Student: What is the target, and where is its site?

Tutor: It is a TusA family sulfurtransferase from Vineibacter terrae. The site spans a helix, a neighboring strand and nearby loops. Structures and changes in binding here are all predictions, not measurements.

Student: The target sequence is MSPEASIDITGDVCPMTFVRVKLALEKLPSGAVLRVRLNAGEPLRNVPRSARAEGHEILELVPEAEGSSIHRLMLRRS

The starting binder, a nanobody numbered sequentially along its chain, is QVQLQESGGGLVQAGGSLRLSCAASEHLFGIDVMGWFRQAPGKEREFVAAILLSDGSTYYADSVKGRFTISRDNAKRTQYLQMSSLKPEDTAVYYCAAFNLFTDGSSRPFKGYWGQGTQVTVSS

True or false: F99->L in CDR3 weakens predicted binding.

Tutor: False; it barely shifts, so F99 stays. The phenylalanine lies against target M16, R20 and L23, while leucine only grazes M16. The pose also changes, making this hard to read as a simple side-chain swap.

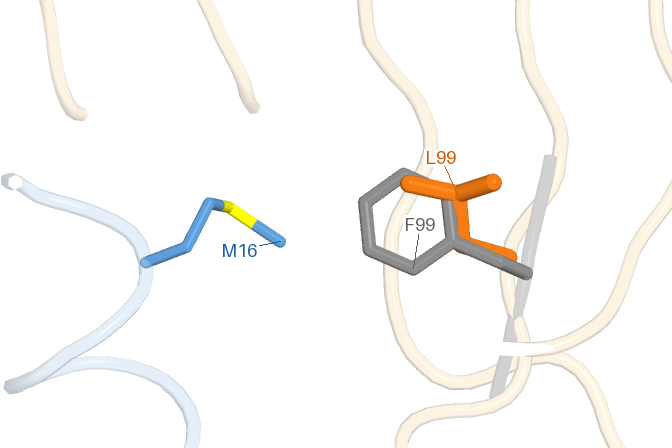
F99->L near target M16, with the old binder laid onto the new pose, the old side chain gray, the new orange and target residues blue. Only one of the repeated predictions is pictured each time, with dashes for its possible hydrogen bonds; the text follows the consensus of the predictions, so the two can differ.

Student: Is F110->Y in CDR3 expected to enhance or reduce affinity?

Tutor: To enhance it, and it is kept. Phenylalanine contacts target D12, M16 and R20; tyrosine retains only R20. Binder F37 gains target M16 and binder F102 gains target L28, while binder R45 loses target P15. The benefit may come from this resettling.

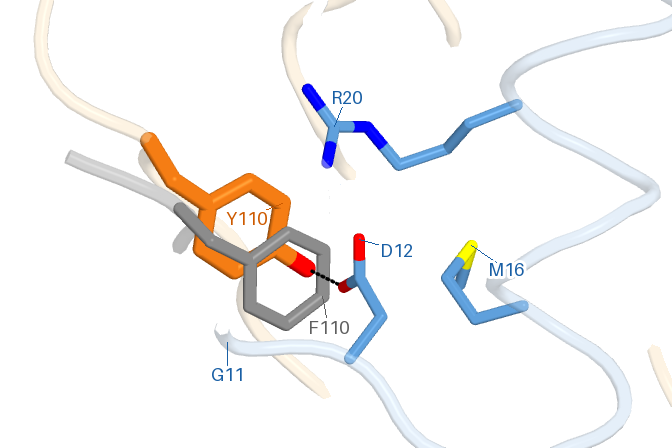
F110->Y with target G11, D12, M16 and R20.

Student: Is T103->S in CDR3 predicted to improve on the best design so far?

Tutor: No, it is a step backward. Both residues hydrogen-bond to target D8's backbone, but serine loses the backbone pairing with target S6, and binder L101 slips off target R20 and K27. Threonine's methyl may help steady this version of the loop.

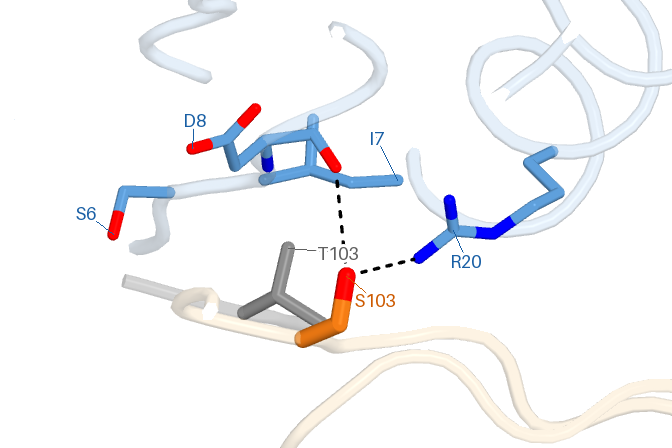
T103->S with target S6, I7, D8 and R20.

Student: True or false: G105->S in CDR3 weakens predicted binding.

Tutor: False, it strengthens it and is carried forward. Glycine only brushes target D8, and serine brushes D8 and target R37. Such faint contacts explain little, though replacing glycine may restrain the loop.

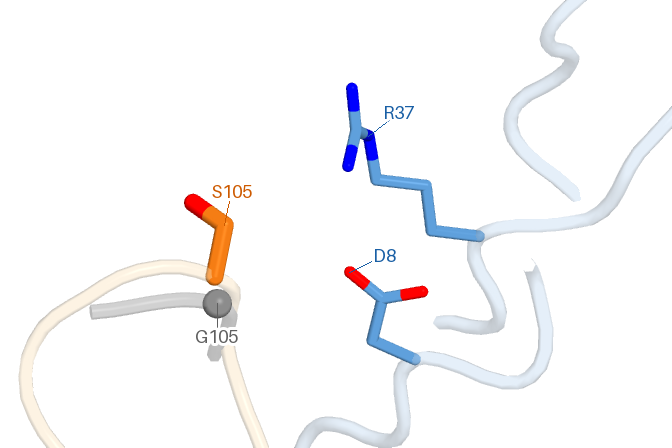
G105->S with target D8 and R37.

Student: Should T103->E raise or lower affinity?

Tutor: It is expected to lower it sharply. Threonine now pairs its backbone with target S6, I7 and D8, and also hydrogen-bonds to R20. Glutamate keeps only the S6 bond and brings negative charge against D8, a likely repulsion. Binder F102 also loses target L34, and packing gained elsewhere does not compensate.

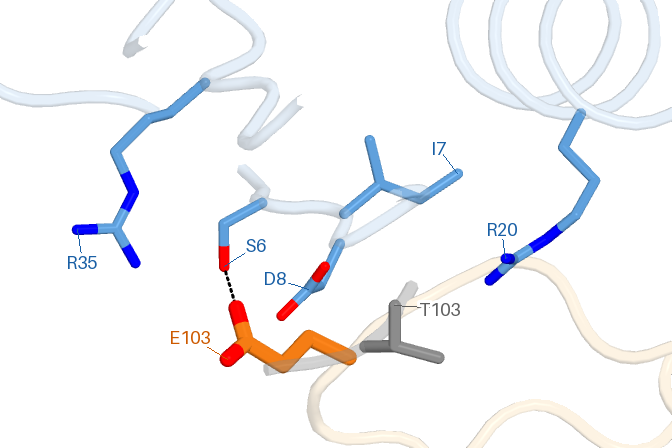
T103->E with target S6, I7, D8, R20 and R35.

Student: Does D55->E + T103->S + G112->L beat the best design so far?

Tutor: Yes, it is a predicted improvement, and all three stay. E55 in CDR2 now just reaches target K27, and L112 in CDR3 skims target D12 and M16; neither position had a steady contact before. S103 retains hydrogen bonds to target S6, D8 and R20, with less backbone pairing, while binder Y110 gains packing and a hydrogen bond with D12. No single substitution can take the credit, especially as T103->S alone was unfavorable earlier.

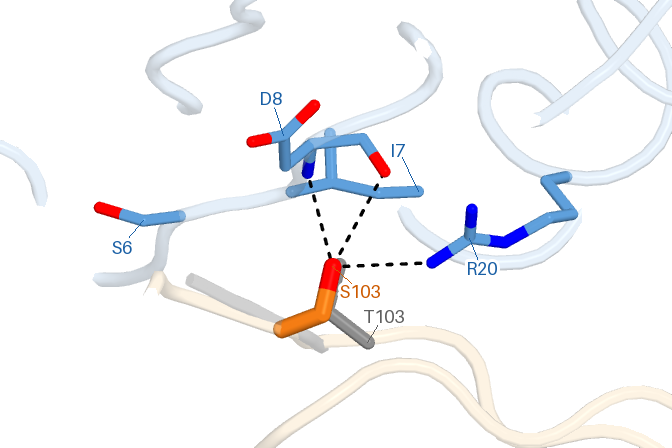
T103->S with target S6, I7, D8 and R20.

Student: True or false: L101->F + S103->G in CDR3 weakens predicted binding.

Tutor: True, greatly, and the binder can no longer be placed reliably. L101 nestles against target R20, L23, A24 and K27, while S103 bonds to the strand and R20. A ring might crowd the helix, and glycine has no hydroxyl, but their effects cannot be separated.

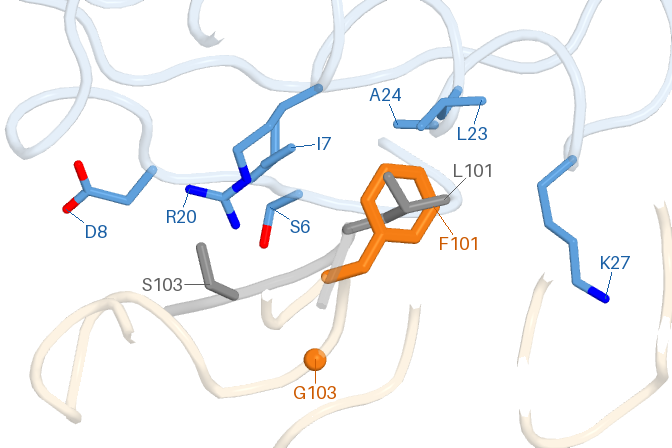
L101->F + S103->G with target S6, I7, D8, R20, L23, A24 and K27.

Student: Is L101->P expected to enhance or reduce affinity?

Tutor: To reduce it severely, leaving no dependable pose. Besides packing on the helix, leucine hydrogen-bonds through its backbone to target R20. Proline has less reach and constrains the backbone, so it may disturb both roles.

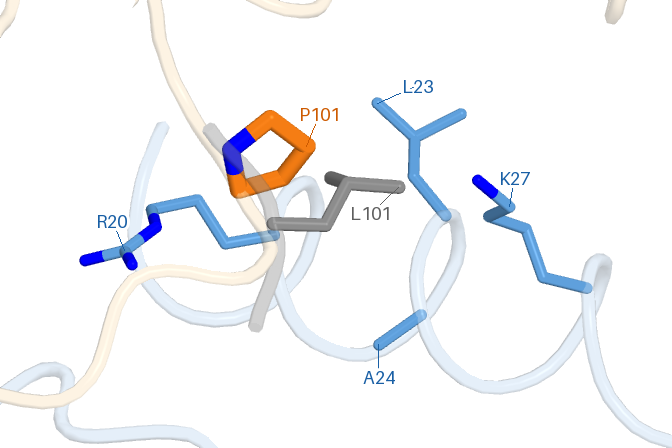
L101->P with target R20, L23, A24 and K27.

Student: Is F102->H in CDR3 a predicted improvement?

Tutor: No, a large step backward, with the placement uncertain. Phenylalanine sits among target A5, A24, K27, L28 and L34, a mostly hydrophobic patch between strand and helix. Histidine's smaller, polar ring probably suits it poorly.

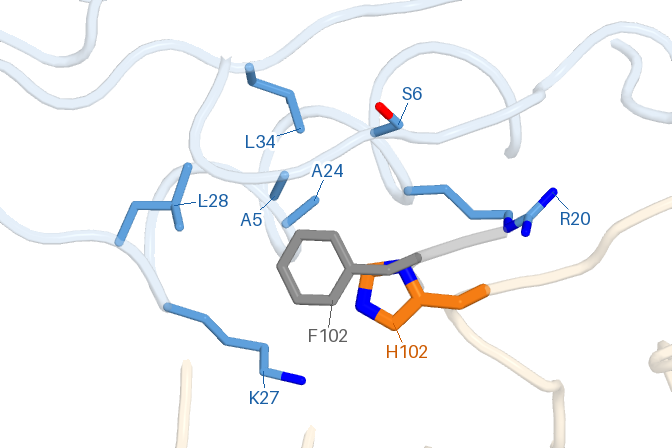
F102->H with target A5, S6, R20, A24, K27, L28 and L34.

Student: True or false: V33->W + Y110->D weakens predicted binding.

Tutor: True, by a lot, and no trustworthy pose emerges. V33 in CDR1 rests on target L23, where tryptophan may be too bulky. Aspartate would replace Y110's ring and hydrogen bond with a negative charge near target D12. Either could be responsible.

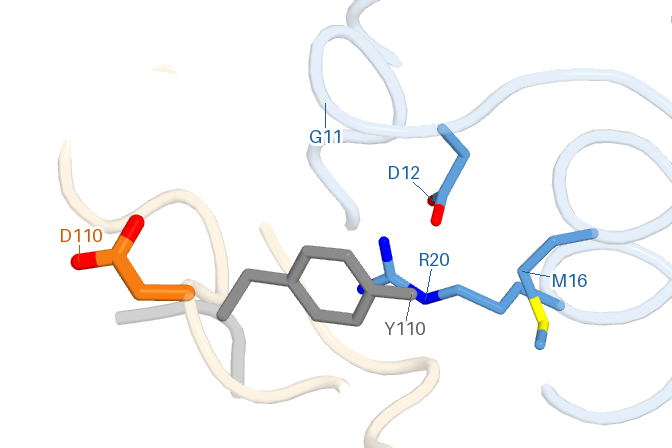
Y110->D with target G11, D12, M16 and R20, the variant laid onto the earlier design's pose.

Student: Should L52->F + L101->F + Y110->W raise or lower affinity?

Tutor: It is expected to fall steeply, with the binding position unresolved. L52 in CDR2 touches target K27, L101 the helix, and Y110 target D12 and R20. Enlarging all three may overcrowd the interface. L101->F appears in both this and an earlier losing variant, but never alone.

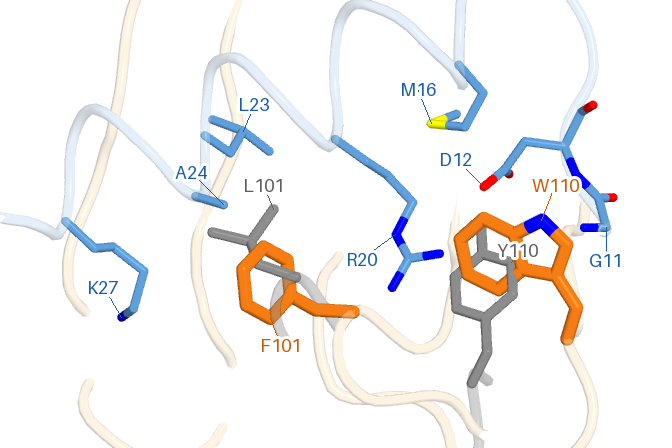
L101->F and Y110->W with target G11, D12, M16, R20, L23, A24 and K27.

Student: Does L101->G improve on the best design so far?

Tutor: No, it is predicted to be far worse, without a credible pose. Glycine removes the side chain that covers target R20, L23, A24 and K27. Taken together, the variants suggest that this spot needs leucine's particular size and shape.

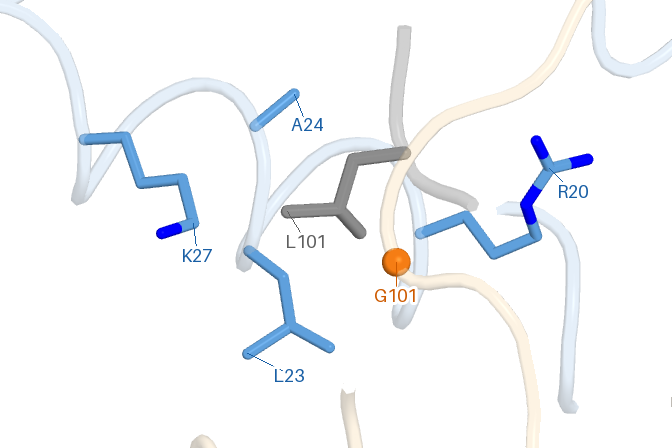
L101->G with target R20, L23, A24 and K27.

Student: True or false: S106->D in CDR3 weakens predicted binding.

Tutor: False; it hardly moves, and serine stays. Neither residue makes lasting contact with the target, which probably explains why the charge is tolerated.

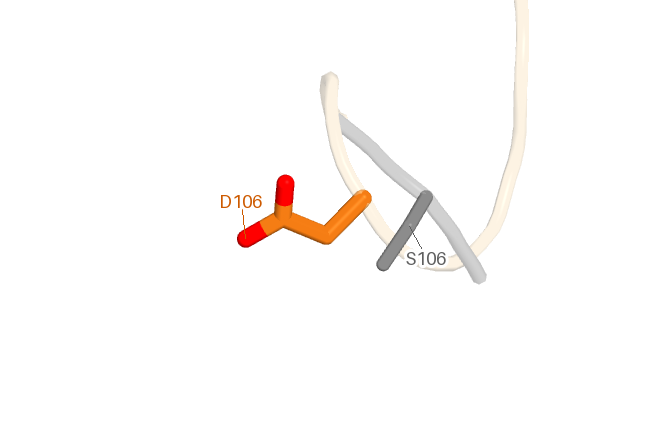
S106->D, with no target residue close enough to draw.

Student: Is S103->K + Y110->R expected to enhance or reduce affinity?

Tutor: To reduce it. Arginine forms a salt bridge with target D12 and a hydrogen bond to target G11's backbone, but lies near the positive target R20. Lysine keeps the bond to target S6 while losing those to D8 and R20. Binder L101 also loses its bond to R20, although binder N100 gains one. The salt bridge apparently cannot offset the losses.

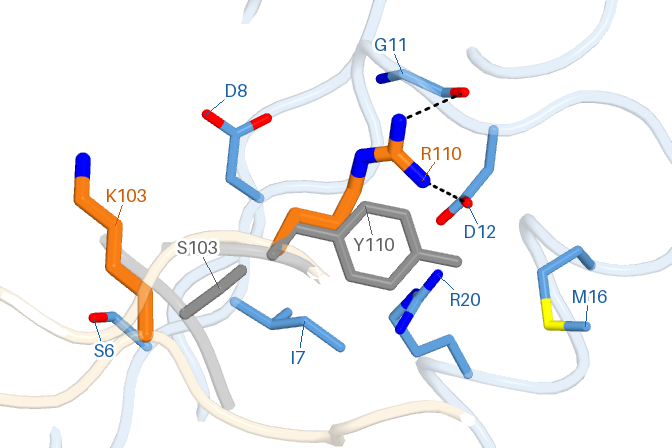
S103->K + Y110->R with target S6, I7, D8, G11, D12, M16 and R20.

Student: Is the binder's L28->I + K111->N a predicted improvement?

Tutor: Yes, and both are kept. These positions, in CDR1 and CDR3 respectively, have no steady target contact before or after, so contacts do not explain the gain.

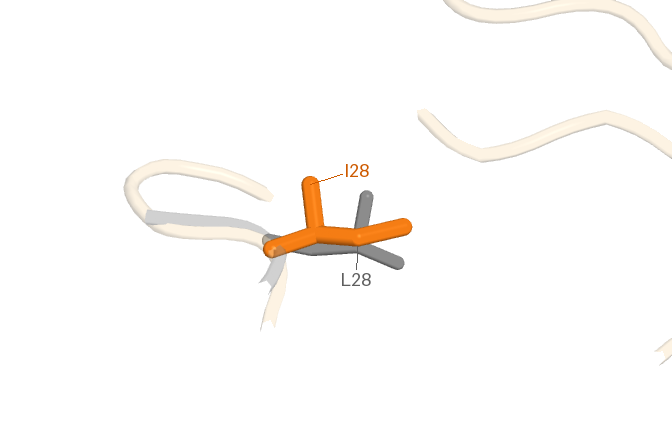
Binder L28->I, with no target residue close enough to draw.

Student: True or false: Y59->W in CDR2 weakens predicted binding.

Tutor: True. Tyrosine lies against target L23 and E26. Tryptophan keeps L23 and trades the E26 packing for a hydrogen bond, while binder L101 loses its packing on target R20. The larger ring may nudge the interface out of fit.

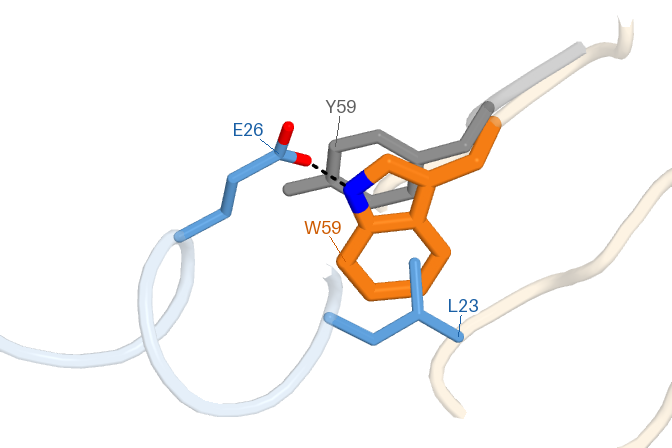
Y59->W with target L23 and E26.

Student: Should Y59->L + F102->M + D104->R raise or lower affinity?

Tutor: It is expected to drop heavily, and the pose becomes unreliable. The variant removes one ring from target L23 and E26 and another from the hydrophobic patch. It also reverses the charge at CDR3's D104, which only grazes target D8. The lost rings are plausible causes, but neither is isolated.

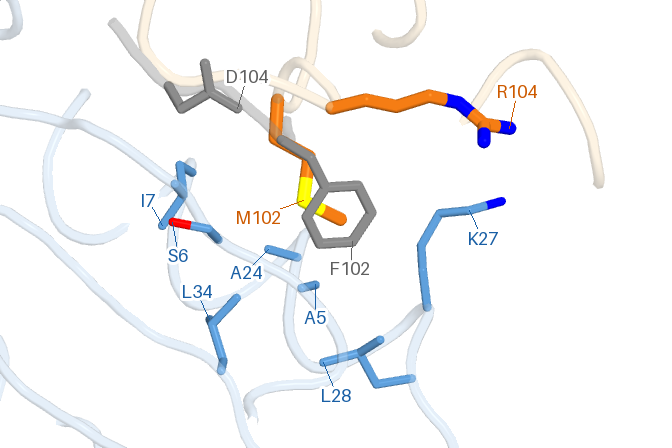
F102->M and D104->R with target A5, S6, I7, A24, K27, L28 and L34.

Student: Which design is best overall?

Tutor: The one carrying L28->I + D55->E + T103->S + G105->S + F110->Y + K111->N + G112->L. It is predicted to bind far better than the start, with a confidently modelled interface.

Its sequence is QVQLQESGGGLVQAGGSLRLSCAASEHIFGIDVMGWFRQAPGKEREFVAAILLSEGSTYYADSVKGRFTISRDNAKRTQYLQMSSLKPEDTAVYYCAAFNLFSDSSSRPYNLYWGQGTQVTVSS

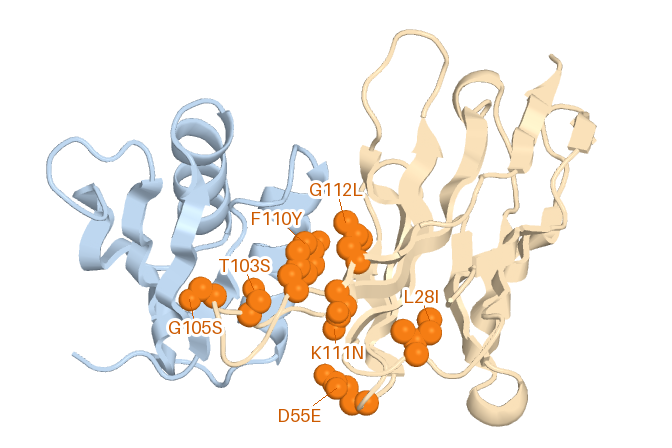
The final complex, with the target pale blue, the binder pale orange and side chains that differ from the start as orange spheres.

Student: What does this target want from a binder?

Tutor: The predictions favor a closely fitted CDR3: leucine at 101 against the helix, phenylalanine at 102 in the hydrophobic patch, a small hydroxyl residue at 103 beside the strand and target R20, and tyrosine at 110 meeting target D12 and R20.

Around that core, binder F37, F47, F99 and W114 cover target P15, M16, V19 and L23, and binder Y59 rests on target L23 and E26. Target K27 meets binder L52, with a hydrogen bond from binder S54 and a salt bridge from binder E55.

The predictions disfavor glycine or proline at 101, histidine at 102, glutamate at 103 and tryptophan at 59. Extra bulk at several contacts, or charge at 110, also fares poorly, though only seen in combinations. A new hydrogen bond or salt bridge seems worth little if it disturbs the fit of CDR3.